The target is a putative esterase from Pseudobdellovibrionaceae, and the sequence shown may be just one domain of it.

Target sequence: MRAVSTFSRDVHVYETDMMGIVHHSNYLRFCEEARVDWCRRNGLIGGKIEDVFGLTVLETAVRHIKPIRFGDRVVIQTQVKLEKIRLIFQYRLLVNEVSMCVAQTTHCCLDLNFKVKKPSPELVKQVEKEKWTETWL

The binder begins as a 78-residue miniprotein: DEEEERFIALTIAHAASFGWRLVKREEDPEEVKRVFSKYRLSGGMIIVVVKRENPNEIRVYIRFASGRTFALHFRRVN

Predicted complex (target, then binder):
């Protein structure tokens, strides 16, 4: 059985409202942290910045299931696939093994002149190792 | 319904804090069928889709658990 990429973090008070509930905008920030962590662990950071910081977000989609609160430990599961020249990440945010949120982000690669380019061979190679079990969203 | 309006208001306020100004709000826009067609539409959940139209414009689509949908159009403030 293939392991799902995971990233964990605690919710900080400044990420919540006065009721201790995570602001909706911070869910995508949590997803970003998991995406960067995936890139780092797959050698896509520290070599060429454009492989990570050249990924422009074209679309995000978030399904809110249950609110995440101050003090929660969030486990973020991540899967990635390539559709033509677009990179698609999906995320499942868990608290105590309960799904609180599922999300998807769609990216394209940009060159140094901010024009769309094909994903690098190294990025393609790393994404081809990944499994997309089913769409969670 | 009051909860839905609170969610929309928070979305607008958050976008404004990042330099995005609301320029249009639509309820049940025609395009929502295409926007949400690729996602599972299970009941009881809120789905938010953010699309970048170009560097200076984004659209935020929201489908509430009630089935009501909205499109919020934002433009980047210089």
């Amino acid at each position: 059985m293939r392991a799902v990429s995971t990233f964990s973090r605690d919710v900080h008070v400044y990420e919540t409202d006065m009721m201790g509930i995570v602001h909706h905008s911070n869910y995508l920030r949590f997803c970003e942290e998991a995406r960067v962590d995936w890139c780092r662990r797959n050698g896509l950071i520290g070599g060429k910045i454009e492989d990570v910081f050249g990924l422009t977000v074209l679309e995000t989609a978030v399904r809110h299931i249950k609110p995440i609160r101050f003090g929660d430990r969030v486990v973020i599961q991540t899967q990635v696939k390539l559709e033509k020249i677009r990179l698609i990440f999906q995320y499942r945010l868990l608290v105590n093994e309960v799904s609180m949120c599922v999300a998807q982000t769609t990216h394209c690669c940009l060159d140094l002149n901010f024009k769309v380019k094909k994903p690098s061979p190294e990025l393609v190679k790393q994404v081809e190792k990944e499994k997309w079990t089913e769409t969670w969203l | 319904d009051e909860e839905e309006e609170r969610f929309i208001a928070l979305t607008i306020a958050h976008a404004a804090s990042f330099g995005w100004r609301l320029v249009k709000r639509e309820e049940d826009p025609e395009e929502v069928k295409r926007v949400f067609s690729k996602y599972r539409l299970s009941g009881g959940m809120i789905i938010v889709v953010v699309k970048r139209e170009n560097p200076n414009e984004i659209r935020v689509y929201i489908r509430f658990a009630s089935g009501r949908t909205f499109a919020l159009h934002f433009r980047r403030v210089n």

The site centres on a target strand running from Val57 to His64, flanked by Ile65, a patch formed by His23, His24 and Ser25, and the tail residues Thr135 to Leu137. The binder pairs its second strand with the target strand through backbone hydrogen bonds, sets the preceding loop beside Arg63 and the tail, and rests its first helix on His24 and Ser25.

Every structure and outcome here is computed, and none rests on a binding measurement. Each step mutates the best design so far, the baseline, and is compared with it. Mutated residues always belong to the binder, and the partners they touch belong to the target.

What does Y39G+K51N do to the starting design? The binder's loop residue Tyr39 hydrogen-bonds to the target's Glu59 and lies against Ala61 and Leu137, while Lys51, on the pairing strand, rests on Glu59.

Prediction: The variant ranks worse and cannot be placed reliably on the target. Losing both a ring and a positive charge near Glu59 may be responsible.

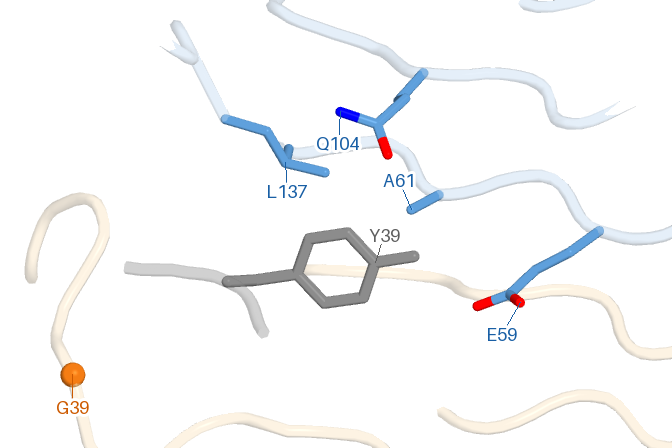
Y39G overlaid on the baseline pose near Glu59, Ala61 and Leu137, with the old side chain in gray, the new residue in orange and the target in blue. Each close-up shows one of several predicted models, with close polar atoms joined by dashes; some don't hold up in repeat predictions, and the text doesn't count them.

How about Y39R+R40K? Beside Tyr39, the binder's Arg40 hydrogen-bonds through backbone to Arg63, whose like charge is close, and also bonds to the backbone of Trp136 and Leu137.

Prediction: The effect is negative, and the binding mode becomes uncertain. Lysine keeps the charge but offers fewer hydrogen-bonding directions than arginine, a possible cost alongside the missing ring.

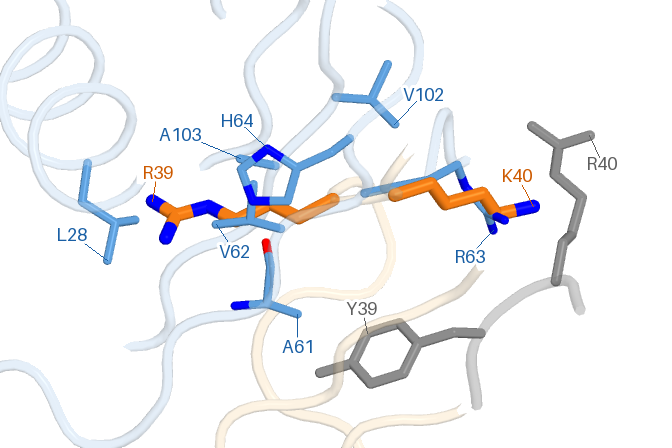
Y39R+R40K overlaid on the baseline pose near Ala61, Val62, Arg63 and His64.

What follows from Y39L+I47Q? It replaces the same tyrosine along with Ile47, a strand residue lying against the target's Arg63.

Prediction: This design ranks lower, with no dependable pose. Leucine cannot hydrogen-bond to Glu59 through its side chain, and glutamine may cover the hydrocarbon stem of Arg63 less well.

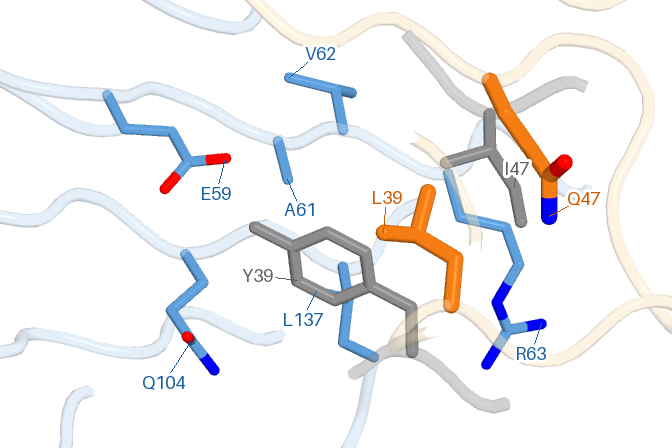
Y39L+I47Q with Glu59, Ala61, Arg63 and Leu137.

Does M45L+I46M change anything? Met45, in the loop, touches the target's Arg63 and Ile65, and Ile46 both pairs backbones with His64 and leans on it.

Prediction: Predicted affinity decreases, and the placement is unreliable. Both residues stay hydrophobic, so shape may matter, but no contacts are available to explain the result.

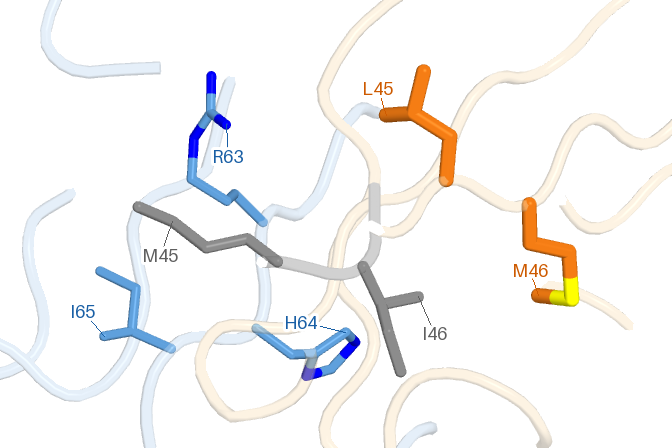
M45L+I46M overlaid on the baseline pose beside Arg63, His64 and Ile65.

What happens with Y39F+V50A? Tyr39 loses only its hydroxyl, the likely link to Glu59, and Val50, which pairs backbones with the target's Thr60, shrinks.

Prediction: The pair is inferior by the score and yields no trustworthy complex. The hydroxyl could matter, as could alanine's weaker preference for a strand.

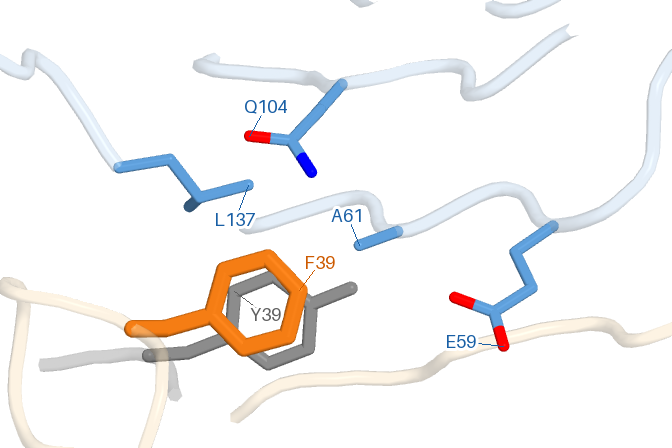
Y39F with Glu59, Ala61, Gln104 and Leu137.

Where does Y39K+I47M land? It changes the tyrosine over Glu59, Ala61 and Leu137, and the isoleucine against Arg63.

Prediction: It ranks about level, and the baseline stays. Lys39 only grazes the target, but Met47 and the binder's Arg40 settle against Leu137, and Ser42 and Met45 gain backbone hydrogen bonds to Arg63 and His64. These gains may offset the loss of the salt bridge from the binder's Lys38 to Glu59 and of Met45's packing. Tyr39 is thus replaceable in at least one setting.

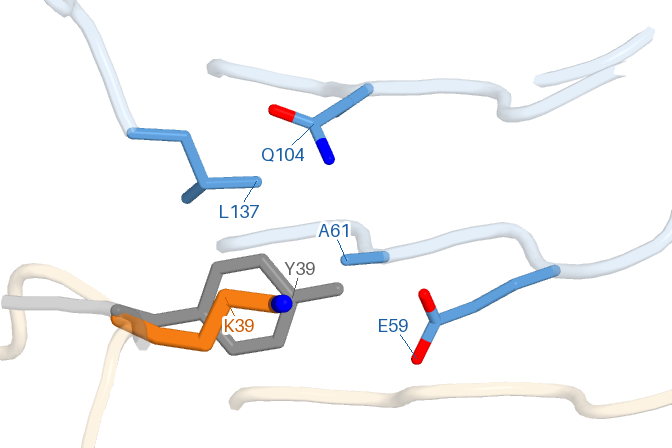
Y39K with Glu59, Ala61, Gln104 and Leu137.

And Y39G+R40E? Tyr39 gives up its whole side chain, while Arg40, which reaches the target's tail and sits near Arg63, reverses charge.

Prediction: The design ranks worse, and its position is unresolved. Any attraction between glutamate and Arg63 seems insufficient to make up for removing two side chains that reach the tail.

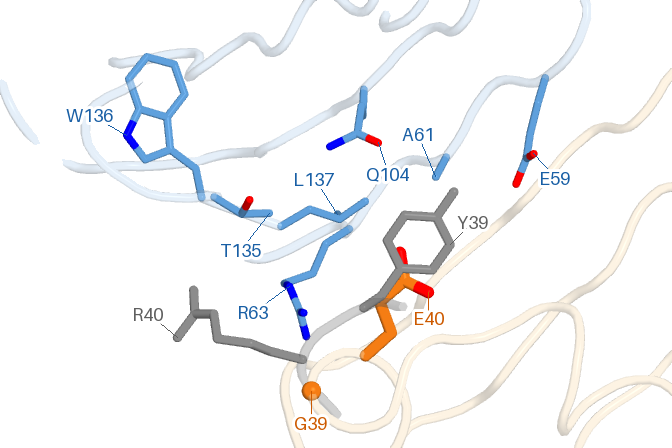
Y39G+R40E overlaid on the baseline pose near Glu59, Arg63, Trp136 and Leu137.

What comes of M45F+I47Y? Met45 and Ile47 both lie against the target's Arg63, with Met45 also touching Ile65, and both become aromatic.

Prediction: Predicted affinity increases greatly, making this the new baseline. Phe45 rests on His64 and pairs backbones with it, while Tyr47 covers Arg63. The binder's Arg40 and Arg52 now nestle against Leu137 and Leu58, and Ser42 gains a backbone bond to Arg63, though His14 loses its hydrogen bond to Ser25. Flat rings plausibly suit the flat faces of histidine and arginine, but neither mutation can be credited alone.

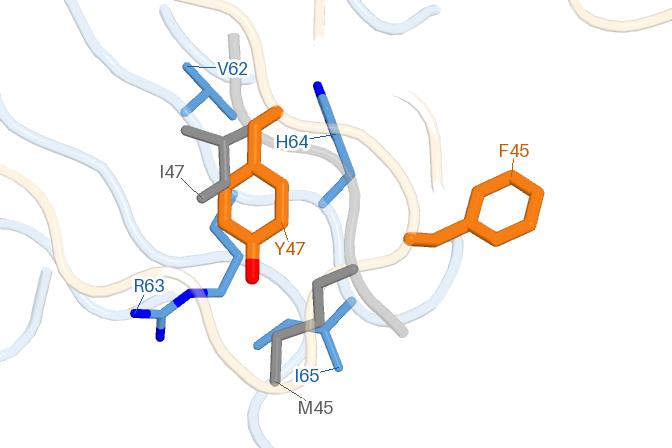
M45F+I47Y with Val62, Arg63, His64 and Ile65.

How does F18Y+K38Y+N54D fare? Phe18, in the first helix, just brushes the target's Arg29, Lys38 forms a salt bridge with Glu59, and Asn54 has no lasting contact.

Prediction: It ranks far lower, without a credible pose. The salt bridge is the clearest contact removed, though an earlier variant lost that bridge and held level, so it may not be the whole explanation.

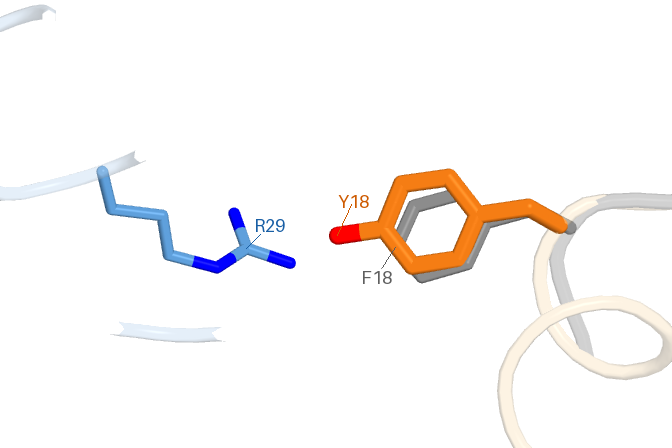
F18Y overlaid on the baseline pose beside Arg29.

What about F7N+R40D? The helix residue Phe7 lies on the target's His24, and Arg40 now rests on Thr135 and Leu137 while keeping its backbone bond to Arg63.

Prediction: The effect is strongly negative. Asp40 adds a salt bridge to Arg63 and retains the backbone bond and Leu137 contact, but no longer touches Thr135, and Asn7 scarcely reaches His24. The lost packing probably outweighs the new charge pair.

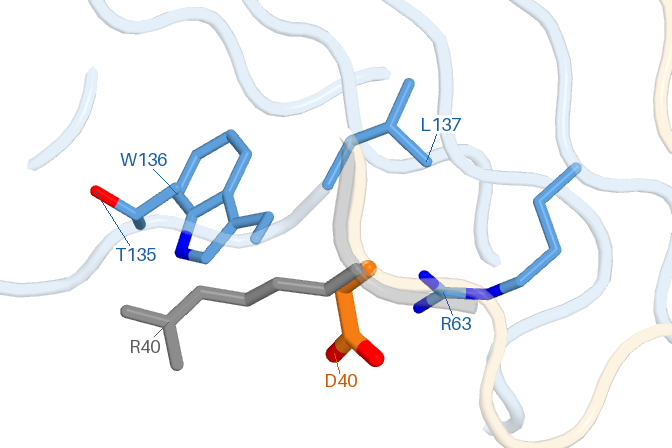
R40D with Arg63, Thr135, Trp136 and Leu137.

What is the result of K38T+Y39E+V50A? Lys38 and Tyr39 both engage the target's Glu59, and Val50 pairs with Thr60.

Prediction: The variant is far inferior by the score, and no placement is convincing. Removing a positive charge and adding a negative one near Glu59 may create repulsion, with alanine perhaps loosening the strand.

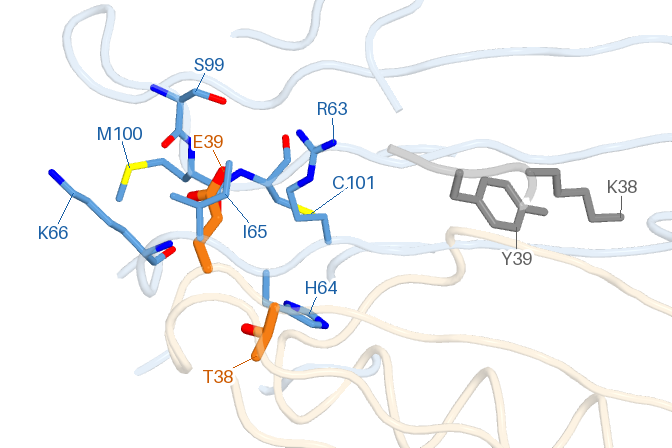
K38T+Y39E overlaid on the baseline pose, with Arg63, His64, Ile65 and Lys66 among the target residues drawn.

How does F45W+R52E compare? At opposite ends of the paired stretch, Phe45 meets the target's His64 and Arg52 meets Leu58, each through both backbone bonding and packing.

Prediction: It ranks much worse. Trp45 touches His64 and Ile65 but loses the backbone pairing, Glu52 keeps its pairing but loses the packing, and Ser42's bond to Arg63 disappears. The larger ring may pry the strand open, and glutamate may be unwelcome near the target's Glu59.

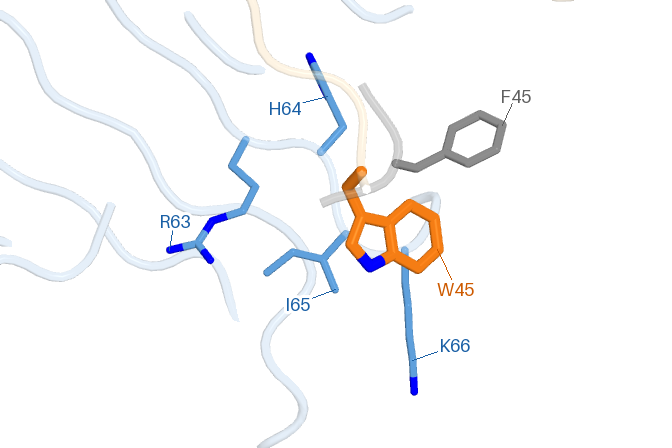
F45W with Arg63, His64, Ile65 and Lys66.

What does R40I+Y47M bring? Arg40 lies along the target's Thr135 and Leu137, and Tyr47 covers Arg63.

Prediction: Predicted affinity decreases sharply. Ile40 keeps the backbone bond to Arg63, and both new side chains touch Leu137, but the Thr135 contact, the cover over Arg63 and Ser42's bond are gone. Hydrophobic contact with Leu137 appears to be a poor substitute.

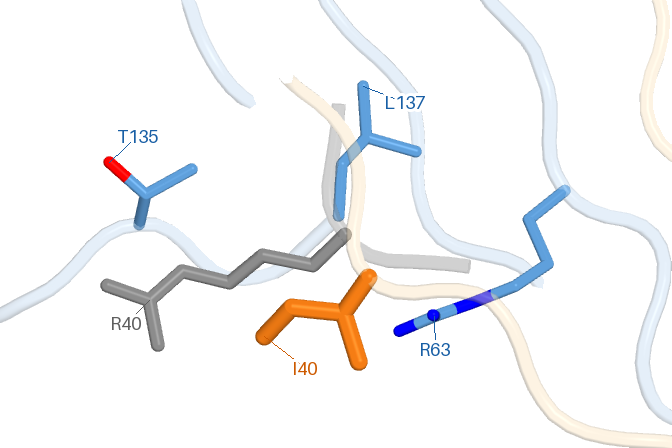
R40I with Arg63, Thr135 and Leu137.

Where does Y39F+V48S leave the design? Tyr39 hydrogen-bonds to the target's Glu59, and Val48 pairs backbones with Val62 in the middle of the strand.

Prediction: The design ranks far lower. Phe39 still lies on Ala61 and Leu137 but lacks the Glu59 bond, Ser48 keeps the pairing, and Arg52 slips off Leu58. Besides the missing hydroxyl, serine may support the strand less well than branched valine.

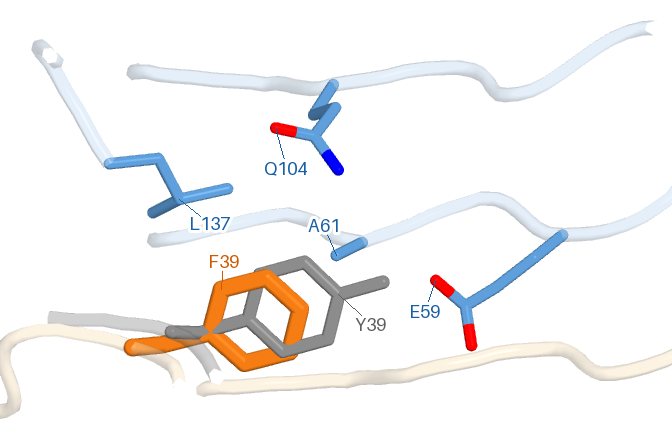
Y39F beside Glu59, Ala61, Gln104 and Leu137.

What should we expect from H14V+V48A+R52G? The helix residue His14 rests on the target's Ser25, Val48 pairs with Val62, and Arg52 pairs with and leans on Leu58.

Prediction: The effect is heavily negative, leaving the pose in doubt. Alanine and especially glycine favor strands less than the residues they replace, so backbone pairing may suffer, although the helix mutation could contribute too.

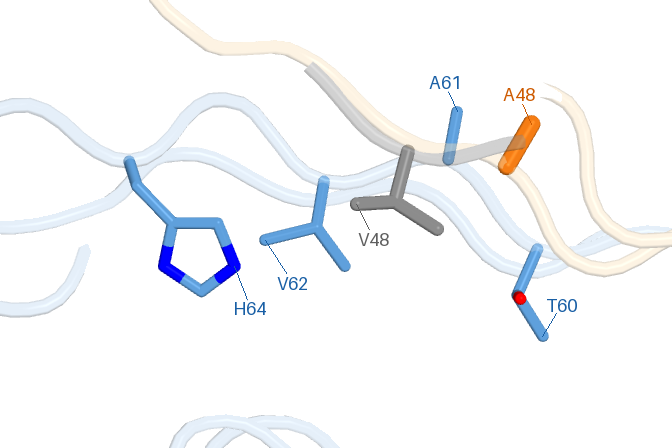
V48A overlaid on the baseline pose near Thr60, Ala61, Val62 and His64.

What does L10E+S42V do? Leu10, in the first helix, hardly touches the target's His24, and the loop residue Ser42 has a backbone hydrogen bond to Arg63.

Prediction: This pair ranks better and becomes the baseline. Glu10 likewise only grazes His24, and Val42 keeps the backbone bond, but the binder's Tyr47 gains a hydrogen bond to Arg63. The benefit may be indirect, since the mutated residues' own contacts do not explain it.

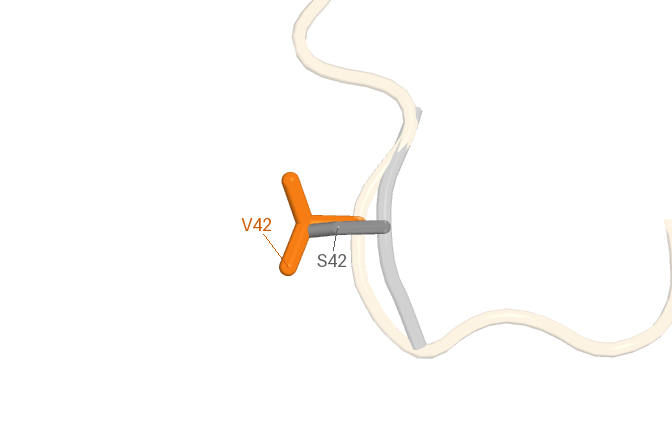
S42V, with no target residue near enough to be drawn.

How about K33E+V50T+R52L? Lys33, in the second helix, makes no steady contact, while Val50 and Arg52 pair with the target's Thr60 and Leu58.

Prediction: Predicted affinity decreases, and the binder shifts. Thr50 bonds to Glu59 instead of Thr60, Leu52 loses steady contact, and the binder's Ile46 no longer pairs with His64. New contacts, including Tyr39 on Gln104 and Arg40 pairing with Leu137, apparently fail to compensate for the disrupted strand.

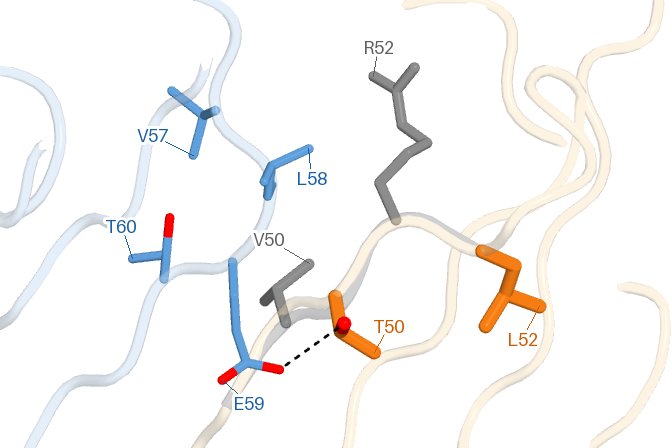
V50T+R52L with Val57, Leu58, Glu59 and Thr60.

What happens with E3A+F45D+V50T? Glu3, in the first helix, has no lasting contact, Phe45 pairs with the target's His64 and touches both it and Ile65, and Val50 pairs with Thr60.

Prediction: The variant is superior by the score and is carried forward. Asp45 gives up His64 but lies against Arg63 and Ile65, forming a salt bridge with Arg63 that plausibly helps, though no variant isolates it. Thr50 keeps the Thr60 pairing, suggesting that threonine alone did not cause the previous shift.

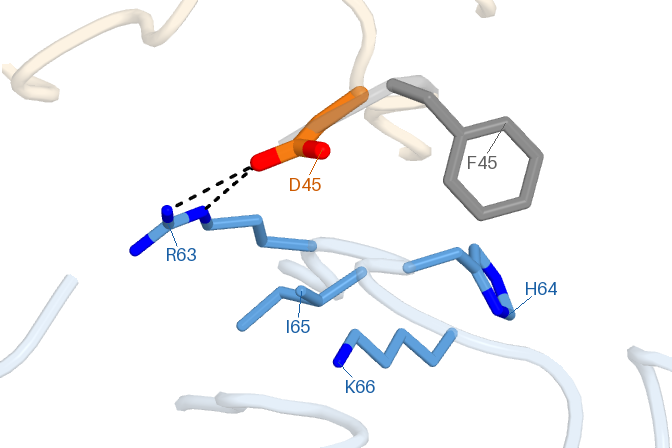
F45D with Arg63, His64, Ile65 and Lys66.

That design is the best overall. It carries E3A+L10E+S42V+M45D+I47Y+V50T relative to the start, ranks far higher, and has a confidently predicted interface.

Final sequence: DEAEERFIAETIAHAASFGWRLVKREEDPEEVKRVFSKYRLVGGDIYVVTKRENPNEIRVYIRFASGRTFALHFRRVN

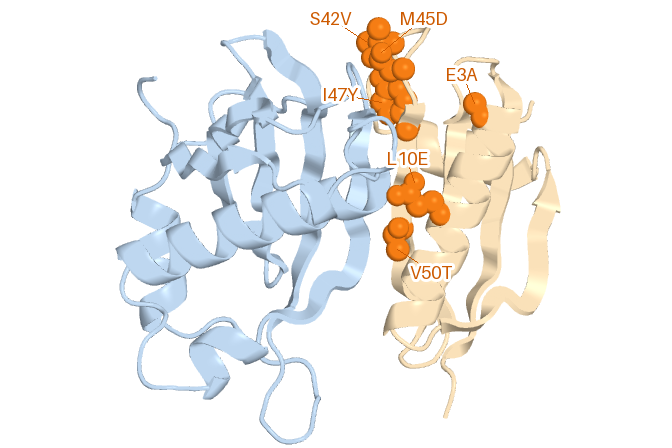
The final complex, with the target in pale blue, the binder in pale orange and the side chains that differ from the start as orange spheres.

What does this target want from a binder? The predictions favor an unbroken strand pairing, with the binder's Ile46, Val48, Thr50 and Arg52 opposite the target's His64, Val62, Thr60 and Leu58. Branched side chains suit the first three positions, and the long arginine also lies on Leu58.

Around the target's Arg63, they favor tyrosine at binder position 47 for cover and hydrogen bonding, aspartate at 45 for charge pairing and valine at 42 for packing, although phenylalanine at 45 also serves. The target's Glu59 is met by the binder's Lys38, Lys51 and Tyr39, whose ring also spans Ala61 and Leu137. The binder's Arg40 reaches the tail, and its helix presents Phe7, Glu10 and Thr11 to His24, and His14 to Ser25.

Because mutations always came in groups, the cautions are inferences. The predictions disfavor alanine, serine or glycine in the pairing strand, added negative charge near Glu59, tryptophan at 45, replacing Arg40 or Arg52, and losing the ring at 7 or, in most settings, the tyrosine at 39.